Target, a Mannose-P-dolichol utilization defect 1 protein homolog: MAASWVPAWLESLLLFLIPHSCIEELLVNFNIFHVECLKILISKVLGYGIILGSSIVKVPQVIKIVLARSAEGISIYGVLLELTAITNTLAYSYANKYPFSAYGEALFMLFQTAAIAFMVLYFQGKHAAAVGFLGCYAAILSYLLSGMAPMSLLATLHASGMPVVLVSKMIQAIANYRQGHTGQLSAITVFLLTLGSVARIFTSYQETGDSLLIMTYVVSSAANALIALQMVWYWNVSQKPKAE

Starting nanobody (VHH), numbered sequentially along the chain: QVQLQESGGGLVQAGGSLRLSCAASGHTDGLKVMGWFRQAPGKEREFVGAINLNNGRTSYADSVKDRFTISRDNAKNTVYLEMNNLKPEDTAVYYCAARYGGNIKGTGESDFYYWGQGTQVTVSS

Predicted starting complex, target first:
């Protein structure tokens, strides 16, 4: 039972994030040092914040391709590799019945990335391949989410993404070092990726305790932090505009 | 407002088996992990094992890893501790505990907020 001074809308919002017992401890008993409840609240706020941010992260790219009627400069292999990693994370987390707040960004990024892959094939004139991709991907996704895929397969698929992400980020870091600047990397994007991946270490630890997920985000955080440090180190160089 | 009630304790000969139950009642809808602790006479309470109520993943202390099994029945809000190949050093009061976070690894006593009254398990030689 919440105190009468707690507005109904606030109680409803908080029940979405934390159990009723935690609302009572934090707001009625003013036990702001109830560590378990605070950890749950912080983890849910961070997790849903990441999900909200990721729900539209690729939408500008989708819009750009549609308006230009061209996907020139976008590698289908890179997009498919990214889609595979996103799919593996979603399937692994879903099969383990982890809270949506711990992995939900994968669902939204999956749709956006699949849309980009379709458009790359479509605007290359490979319309049959584009439709076939959607059918094939839907079949693969349905299998991975069906409960029929063994957990060892899902864990192996998810773990295989770790070296790929690490190599990709290391290639970028080496390129930045060799050229002495970070080029056209967006500062907002780099810092958000770093902060988001760090936050996911905490949310995965708190909400799942799954060593594989935690390690994935530790690796991602280290790689993103390196690039973020390079951006800070080369700050004045990287702000130089490209040729007009 | 969560109540935990252990049952199934008793006396058993070494090498025997015993099954403990812990029924949860009250406002249980936020609980993610239930676990077992034990306290031998003159010793500190120690972790035995835990189970994630949503996915069934378990974690065990090294001393019991091959002998004890934790299972759940979510329809009854009950967790079981199946103890096999019991040894006299397993003699203790066994406590059921519950928490809201989903992490089952590295769990210490301070991470659990709801506790049962305990049930005595005695293993005779």
């Amino acid at each position: 039972m919440a105190a009468s001074w707690v507005p109904a809308w606030l109680e409803s919002l908080l029940l979405f994030l934390i159990p009723h017992s935690c609302i009572e401890e934090l707001l009625v008993n003013f036990n702001i040092f109830h560590v378990e409840c605070l950890k749950i609240l912080i983890s849910k706020v961070l997790g849903y914040g990441i999900i909200l941010g990721s729900s539209i992260v690729k939408v500008p790219q989708v819009i750009k391709i549609v308006l230009a009627r061209s996907a020139e400069g976008i590698s289908i292999y890179g997009v498919l590799l990214e889609l595979t990693a996103i799919t593996n994370t979603l399937a692994y987390s879903y099969a383990n019945k982890y809270p949506f707040s711990a992995y939900g960004e994968a669902l939204f990024m999956l749709f956006q990335t699949a849309a980009i892959a379709f458009m790359v094939l479509y605007f290359q004139g490979k319309h049959a391949a584009a439709v076939g991709f959607l059918g094939c991907y839907a079949a693969i996704l349905s299998y991975l989410l069906s409960g029929m895929a063994p957990m060892s397969l899902l864990a192996t698929l998810h773990a295989s993404g770790m070296p790929v992400v690490l190599v990709s980020k290391m290639i970028q870091a080496i390129a930045n070092y060799r050229q002495g600047h970070t080029g056209q990397l967006s500062a907002i994007t780099v810092f958000l990726l770093t902060l988001g991946s760090v936050a996911r270490i905490f949310t995965s630890y708190q909400e799942t305790g799954d060593s594989l997920l935690i390690m994935t985000y530790v690796v991602s955080s280290a790689a993103n932090a390196l690039i973020a440090l390079q951006m800070v180190w080369y700050w004045n160089v990287s702000q130089k505009p490209k040729a007009e | 407002q969560v109540q935990l009630q252990e049952s199934g304790g008793g006396l058993v000969q070494a090498g025997g088996s015993l099954r403990l139950s812990c029924a949860a009642s009250g406002h249980t809808d936020g609980l993610k992990v239930m676990g077992w602790f034990r306290q031998a006479p003159g010793k500190e309470r120690e972790f035995v094992g835990a189970i994630n109520l949503n996915n069934g993943r378990t974690s065990y202390a090294d001393s019991v890893k091959d002998r004890f099994t934790i299972s759940r029945d979510n329809a009854k809000n009950t967790v079981y501790l199946e103890m096999n190949n019991l040894k006299p050093e397993d003699t203790a009061v066994y406590y059921c505990a519950a928490r809201y976070g989903g992490n089952i690894k590295g769990t210490g006593e301070s991470d659990f907020y709801y506790w049962g009254q305990g049930t005595q398990v005695t293993v005779s030689s």

The site combines polar and greasy patches. At the start, the nanobody's CDR3 lies against target Pro19, Ser21, Cys22, His34, Glu36 and Ile40, and reaches the helix and loop stretch from target Tyr205 to Ser211. CDR2 meets target Asn96 and Asp210. All structures here are models, and the effects on binding are estimates that no experiment has checked. Each mutant is compared with the parent sequence, the best design up to that point.

Gly102Trp, in CDR3, is predicted to weaken binding. The glycine forms a backbone-to-backbone hydrogen bond with target Gln206, and the mutant has no reliable docked position. A bulky indole may not fit where the two main chains come so close.

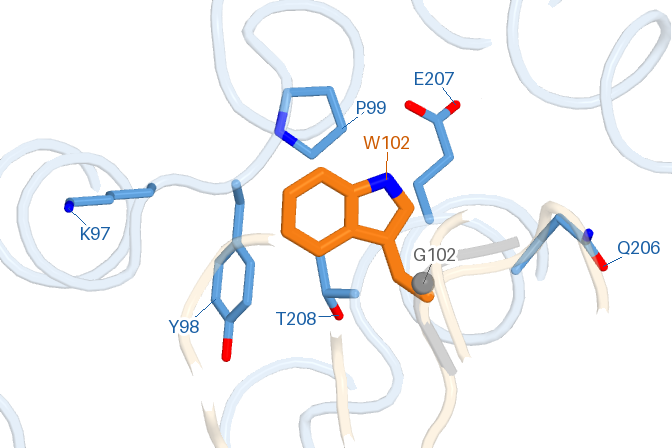
Gly102Trp near target Gln206 and Glu207, with the old residue in gray, the new one in orange and target residues in blue. Only one of the repeated predictions is pictured each time, with dashes for its possible hydrogen bonds; a bond that most other predictions lack is treated as absent in the text.

With Asn54Tyr in CDR2, the modelled interface deteriorates. The asparagine only grazes target Lys97, and the tyrosine leaves the binding geometry uncertain. So faint a contact does not explain the loss.

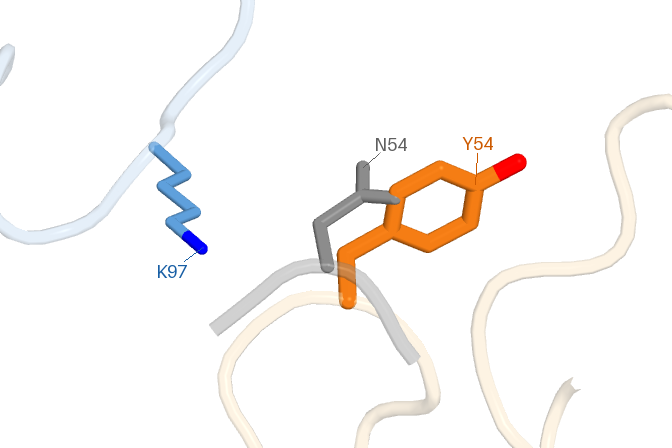
Asn54Tyr beside target Lys97.

The CDR1 mutant Gly30Ala is predicted to bind more weakly. Gly30 just brushes target Pro19, yet adding a methyl group leaves no convincing complex. The loop may need a backbone shape that glycine adopts more easily.

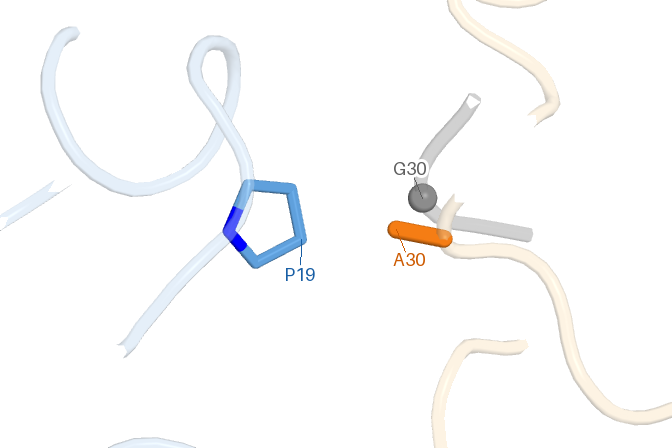
Gly30Ala beside target Pro19.

Asn103Asp, in CDR3, is predicted to diminish binding. The asparagine hydrogen-bonds to target Tyr205 and rests against it and Gly209, whereas the mutant cannot be placed with confidence. Aspartate keeps the shape but loses the amide's hydrogen-bond donor, and its negative charge may be unwelcome near target Asp210.

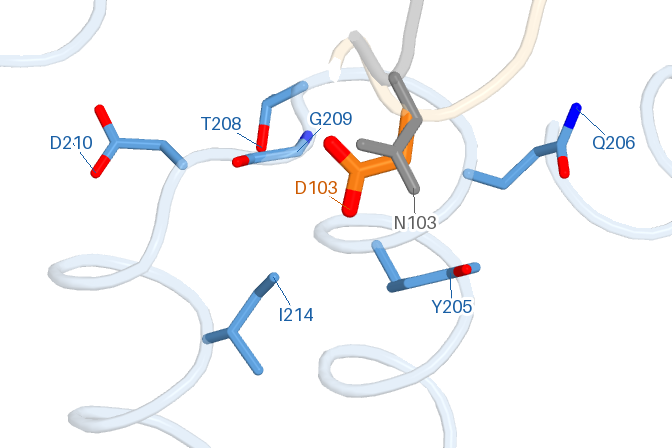
Asn103Asp overlaid on the parent's pose, with target Tyr205, Gly209 and Asp210.

Arg57Trp in CDR2 gives a mutant predicted to bind more weakly. The salt bridge from arginine to target Asp210 is one that a neutral indole cannot make, and no dependable binding mode emerges.

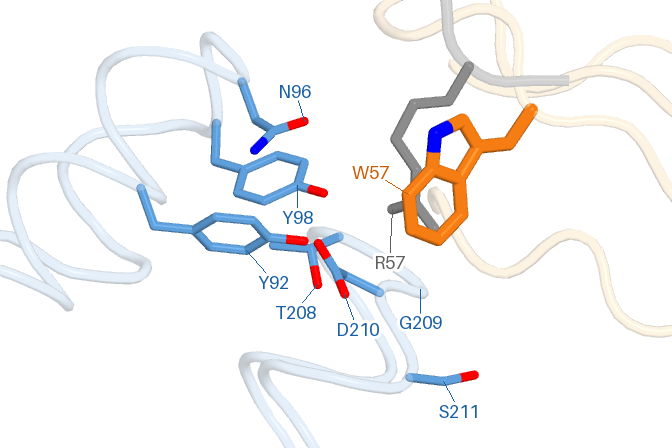
Arg57Trp among target Asn96, Tyr98 and Asp210.

The modelled interface deteriorates with Gly102Thr. In place of the backbone bond to target Gln206, there is no well-defined docking. Threonine is much smaller than tryptophan, so even a modest side chain seems to disturb this part of CDR3.

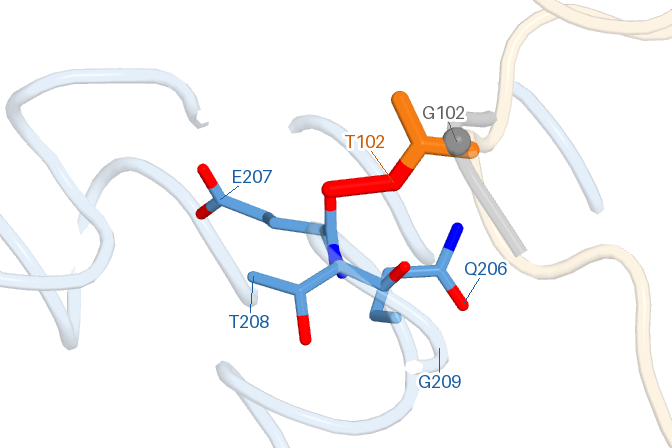
Gly102Thr next to target Gln206 to Gly209.

Arg57Ser is predicted to weaken binding. Serine is too short and lacks the charge to replace the salt bridge with target Asp210, and the mutant's placement is unclear. With both a large and a small neutral residue faring worse, the likely requirement is arginine's positive charge and reach.

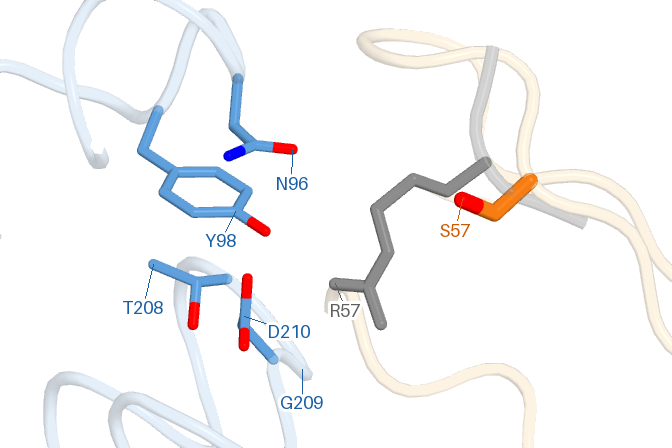
Arg57Ser with target Asn96, Tyr98 and Asp210.

For Lys105Tyr, in CDR3, the prediction is weaker binding. The lysine hydrogen-bonds to target Ser211, while the tyrosine mutant finds no settled position. A stiff ring may be unable to follow the path of the flexible lysine chain.

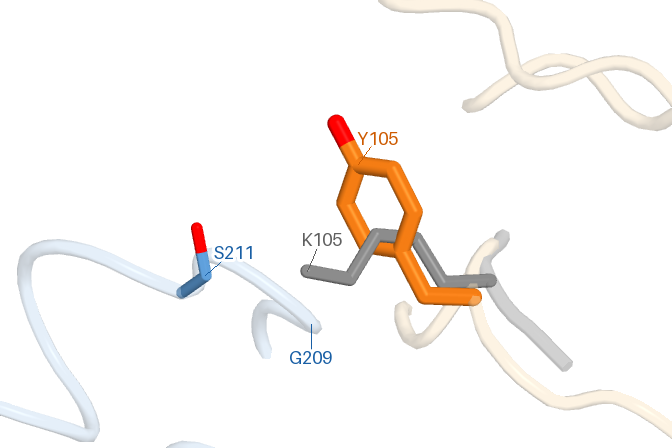
Lys105Tyr near target Gly209 and Ser211.

Tyr114Trp, in CDR3, is predicted to strengthen binding. Both rings make only glancing contact with target Ser21, so the differences lie elsewhere. Binder Asn103 gains a hydrogen bond to the backbone of target Tyr205 and binder Asp111 a salt bridge with target Lys39, though binder Tyr100 stops packing against target Glu36. The larger ring may act indirectly, by adjusting how CDR3 sits. This mutant becomes the parent sequence.

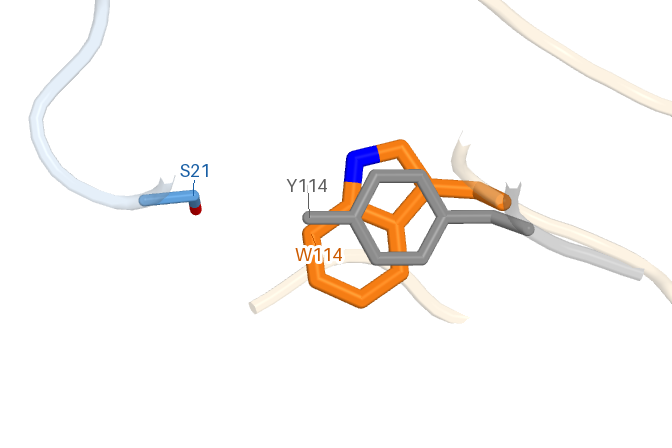
Tyr114Trp beside target Ser21.

Gly106Ser, in CDR3, is predicted to diminish binding sharply. The glycine has no lasting contact with the target, yet the mutant has no trustworthy docking. Contacts offer no explanation, but glycine may allow a turn that the loop depends on.

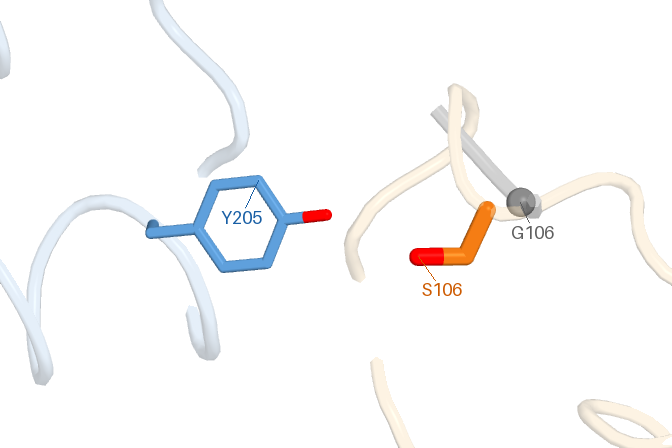
Gly106Ser near target Tyr205.

The CDR3 mutant Asp111Glu is predicted to bind more weakly. The aspartate holds the newly gained salt bridge to target Lys39, and glutamate leaves the complex poorly defined despite carrying the same charge. Its extra methylene may misplace the carboxylate in a spot that also has target Glu36 nearby.

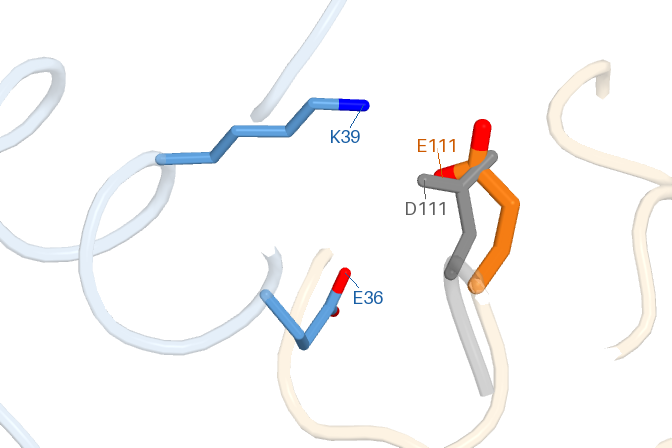
Asp111Glu with target Glu36 and Lys39.

With Gly102Asn, the modelled interface deteriorates. The asparagine packs against target Pro99 and Glu207 and hydrogen-bonds to the Glu207 backbone, replacing glycine's bond to target Gln206. Binder Lys105 also settles against target Tyr205 and Gly209. However, binder Asp111 loses its salt bridge to target Lys39, and binder Tyr100 and Tyr113 lose their packing on target Ile40 and Glu25, respectively. As with tryptophan and threonine, a side chain here appears to unseat the loop, even when it finds contacts of its own.

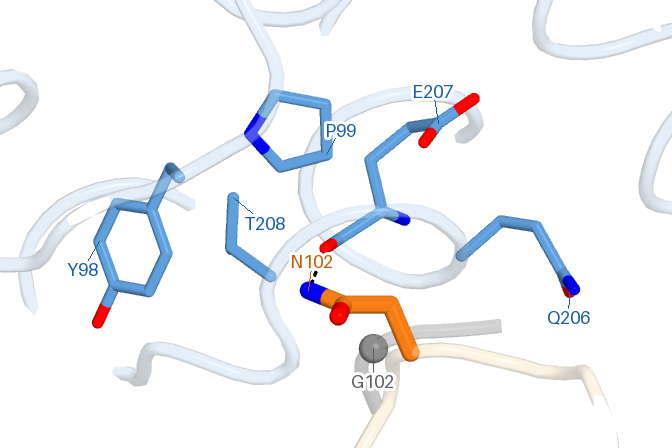
Gly102Asn among target Pro99, Gln206 and Glu207.

Gly101Leu, in CDR3, is predicted to boost binding. In the parent, the glycine scarcely reaches target Ile40 and Gln206, whereas leucine packs against both and against target Lys39 and Glu207. It probably fills open space between these helical stretches, where isoleucine and the carbon stems of polar side chains suit a hydrophobic partner. Binder Arg99 gains packing on target Glu36, and binder Tyr113 gains packing on target Cys37 while losing a hydrogen bond to target Glu25. The mutation joins Trp114 in the parent sequence.

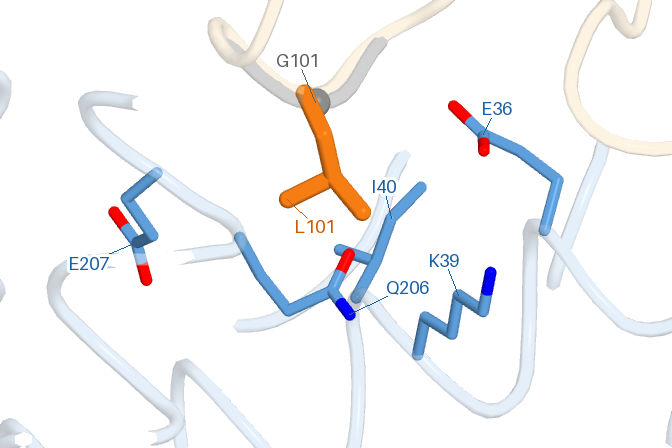
Gly101Leu among target Lys39, Ile40, Gln206 and Glu207.

Asn55Gln, in CDR2, is predicted to weaken binding greatly. Glutamine keeps the hydrogen bond to the backbone of target Asn96 and adds packing on target Tyr98. But nearby binder Arg57 loses both its hydrogen bond to target Asn96 and its salt bridge with target Asp210. The longer amide seems to displace the arginine, a cost consistent with the Arg57 mutants.

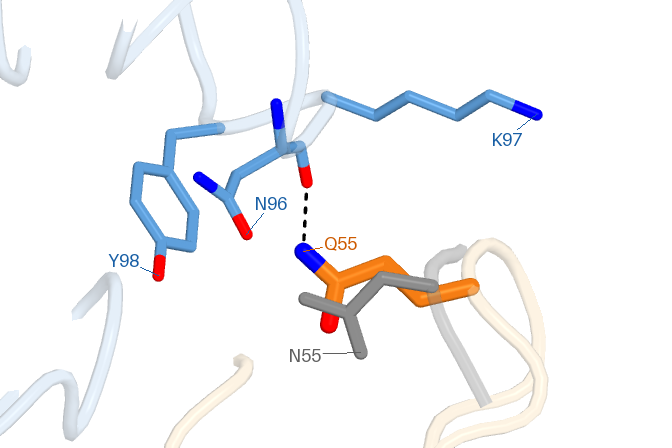
Asn55Gln beside target Asn96, Lys97 and Tyr98.

The modelled interface improves with Tyr113Leu in CDR3. The tyrosine hydrogen-bonds to the backbone of target Ser21 and lies against target Ser21, Glu25, His34 and Cys37, while leucine packs only on target Glu36. Binder Trp114 now reaches target Pro19. Meanwhile, binder Arg99 loses packing on target Glu36, binder Tyr100 its backbone hydrogen bond to that residue, and binder Asn103 its packing on target Tyr205. These contacts do not readily account for the gain, though the smaller side chain may let the neighboring tryptophan settle. The mutation is kept.

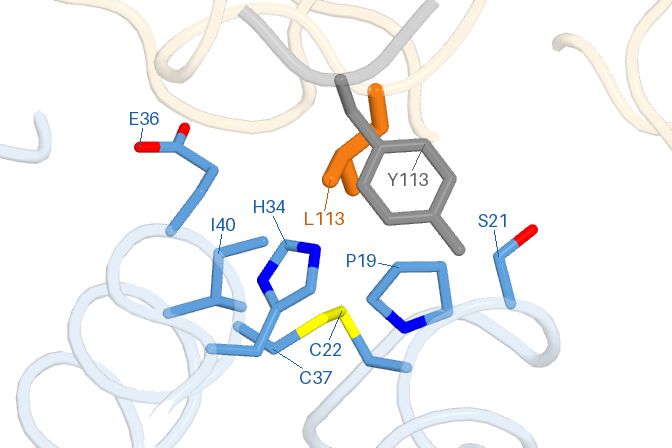
Tyr113Leu with target Pro19, Ser21, His34, Glu36 and Cys37.

The best design overall carries Gly101Leu, Tyr113Leu and Tyr114Trp. It is predicted to bind far more tightly than the starting nanobody, and its interface is modelled with confidence.

Final sequence: QVQLQESGGGLVQAGGSLRLSCAASGHTDGLKVMGWFRQAPGKEREFVGAINLNNGRTSYADSVKDRFTISRDNAKNTVYLEMNNLKPEDTAVYYCAARYLGNIKGTGESDFLWWGQGTQVTVSS

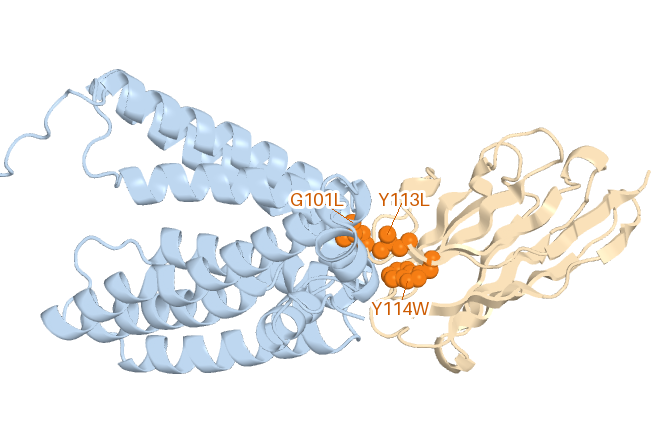
The final complex, with the target in pale blue, the nanobody in pale orange and the mutated side chains as orange spheres.

Against this target, the predictions favor hydrophobic side chains at selected CDR3 positions. Binder Tyr100 covers target Pro19 and Ile40, Leu101 fits among target Lys39, Ile40 and Gln206, Leu113 rests on target Glu36, and Trp114 packs on target Pro19 and hydrogen-bonds to target Ser21.

Around them, the models favor polar groups of the right length and charge. Binder Arg57 pairs with target Asp210 and hydrogen-bonds to target Asn96 and Tyr98. Binder Arg99 pairs with target Glu36, and binder Asp111 with target Lys39, although each also lies near the like charge of the other pair. Short, neutral asparagines at binder positions 55 and 103 bond to the backbone of target Asn96 and Tyr205, respectively, while binder Gly102 lies main chain to main chain with target Gln206.

The predictions argue against adding side chains at binder Gly30, Gly102 or Gly106, removing the charge of Arg57, making position 103 acidic, or placing tyrosine at 54 or 105. They also disfavor lengthening binder Asn55 or Asp111, even with the chemistry preserved, and new contacts that come at the price of a salt bridge to target Lys39 or Asp210.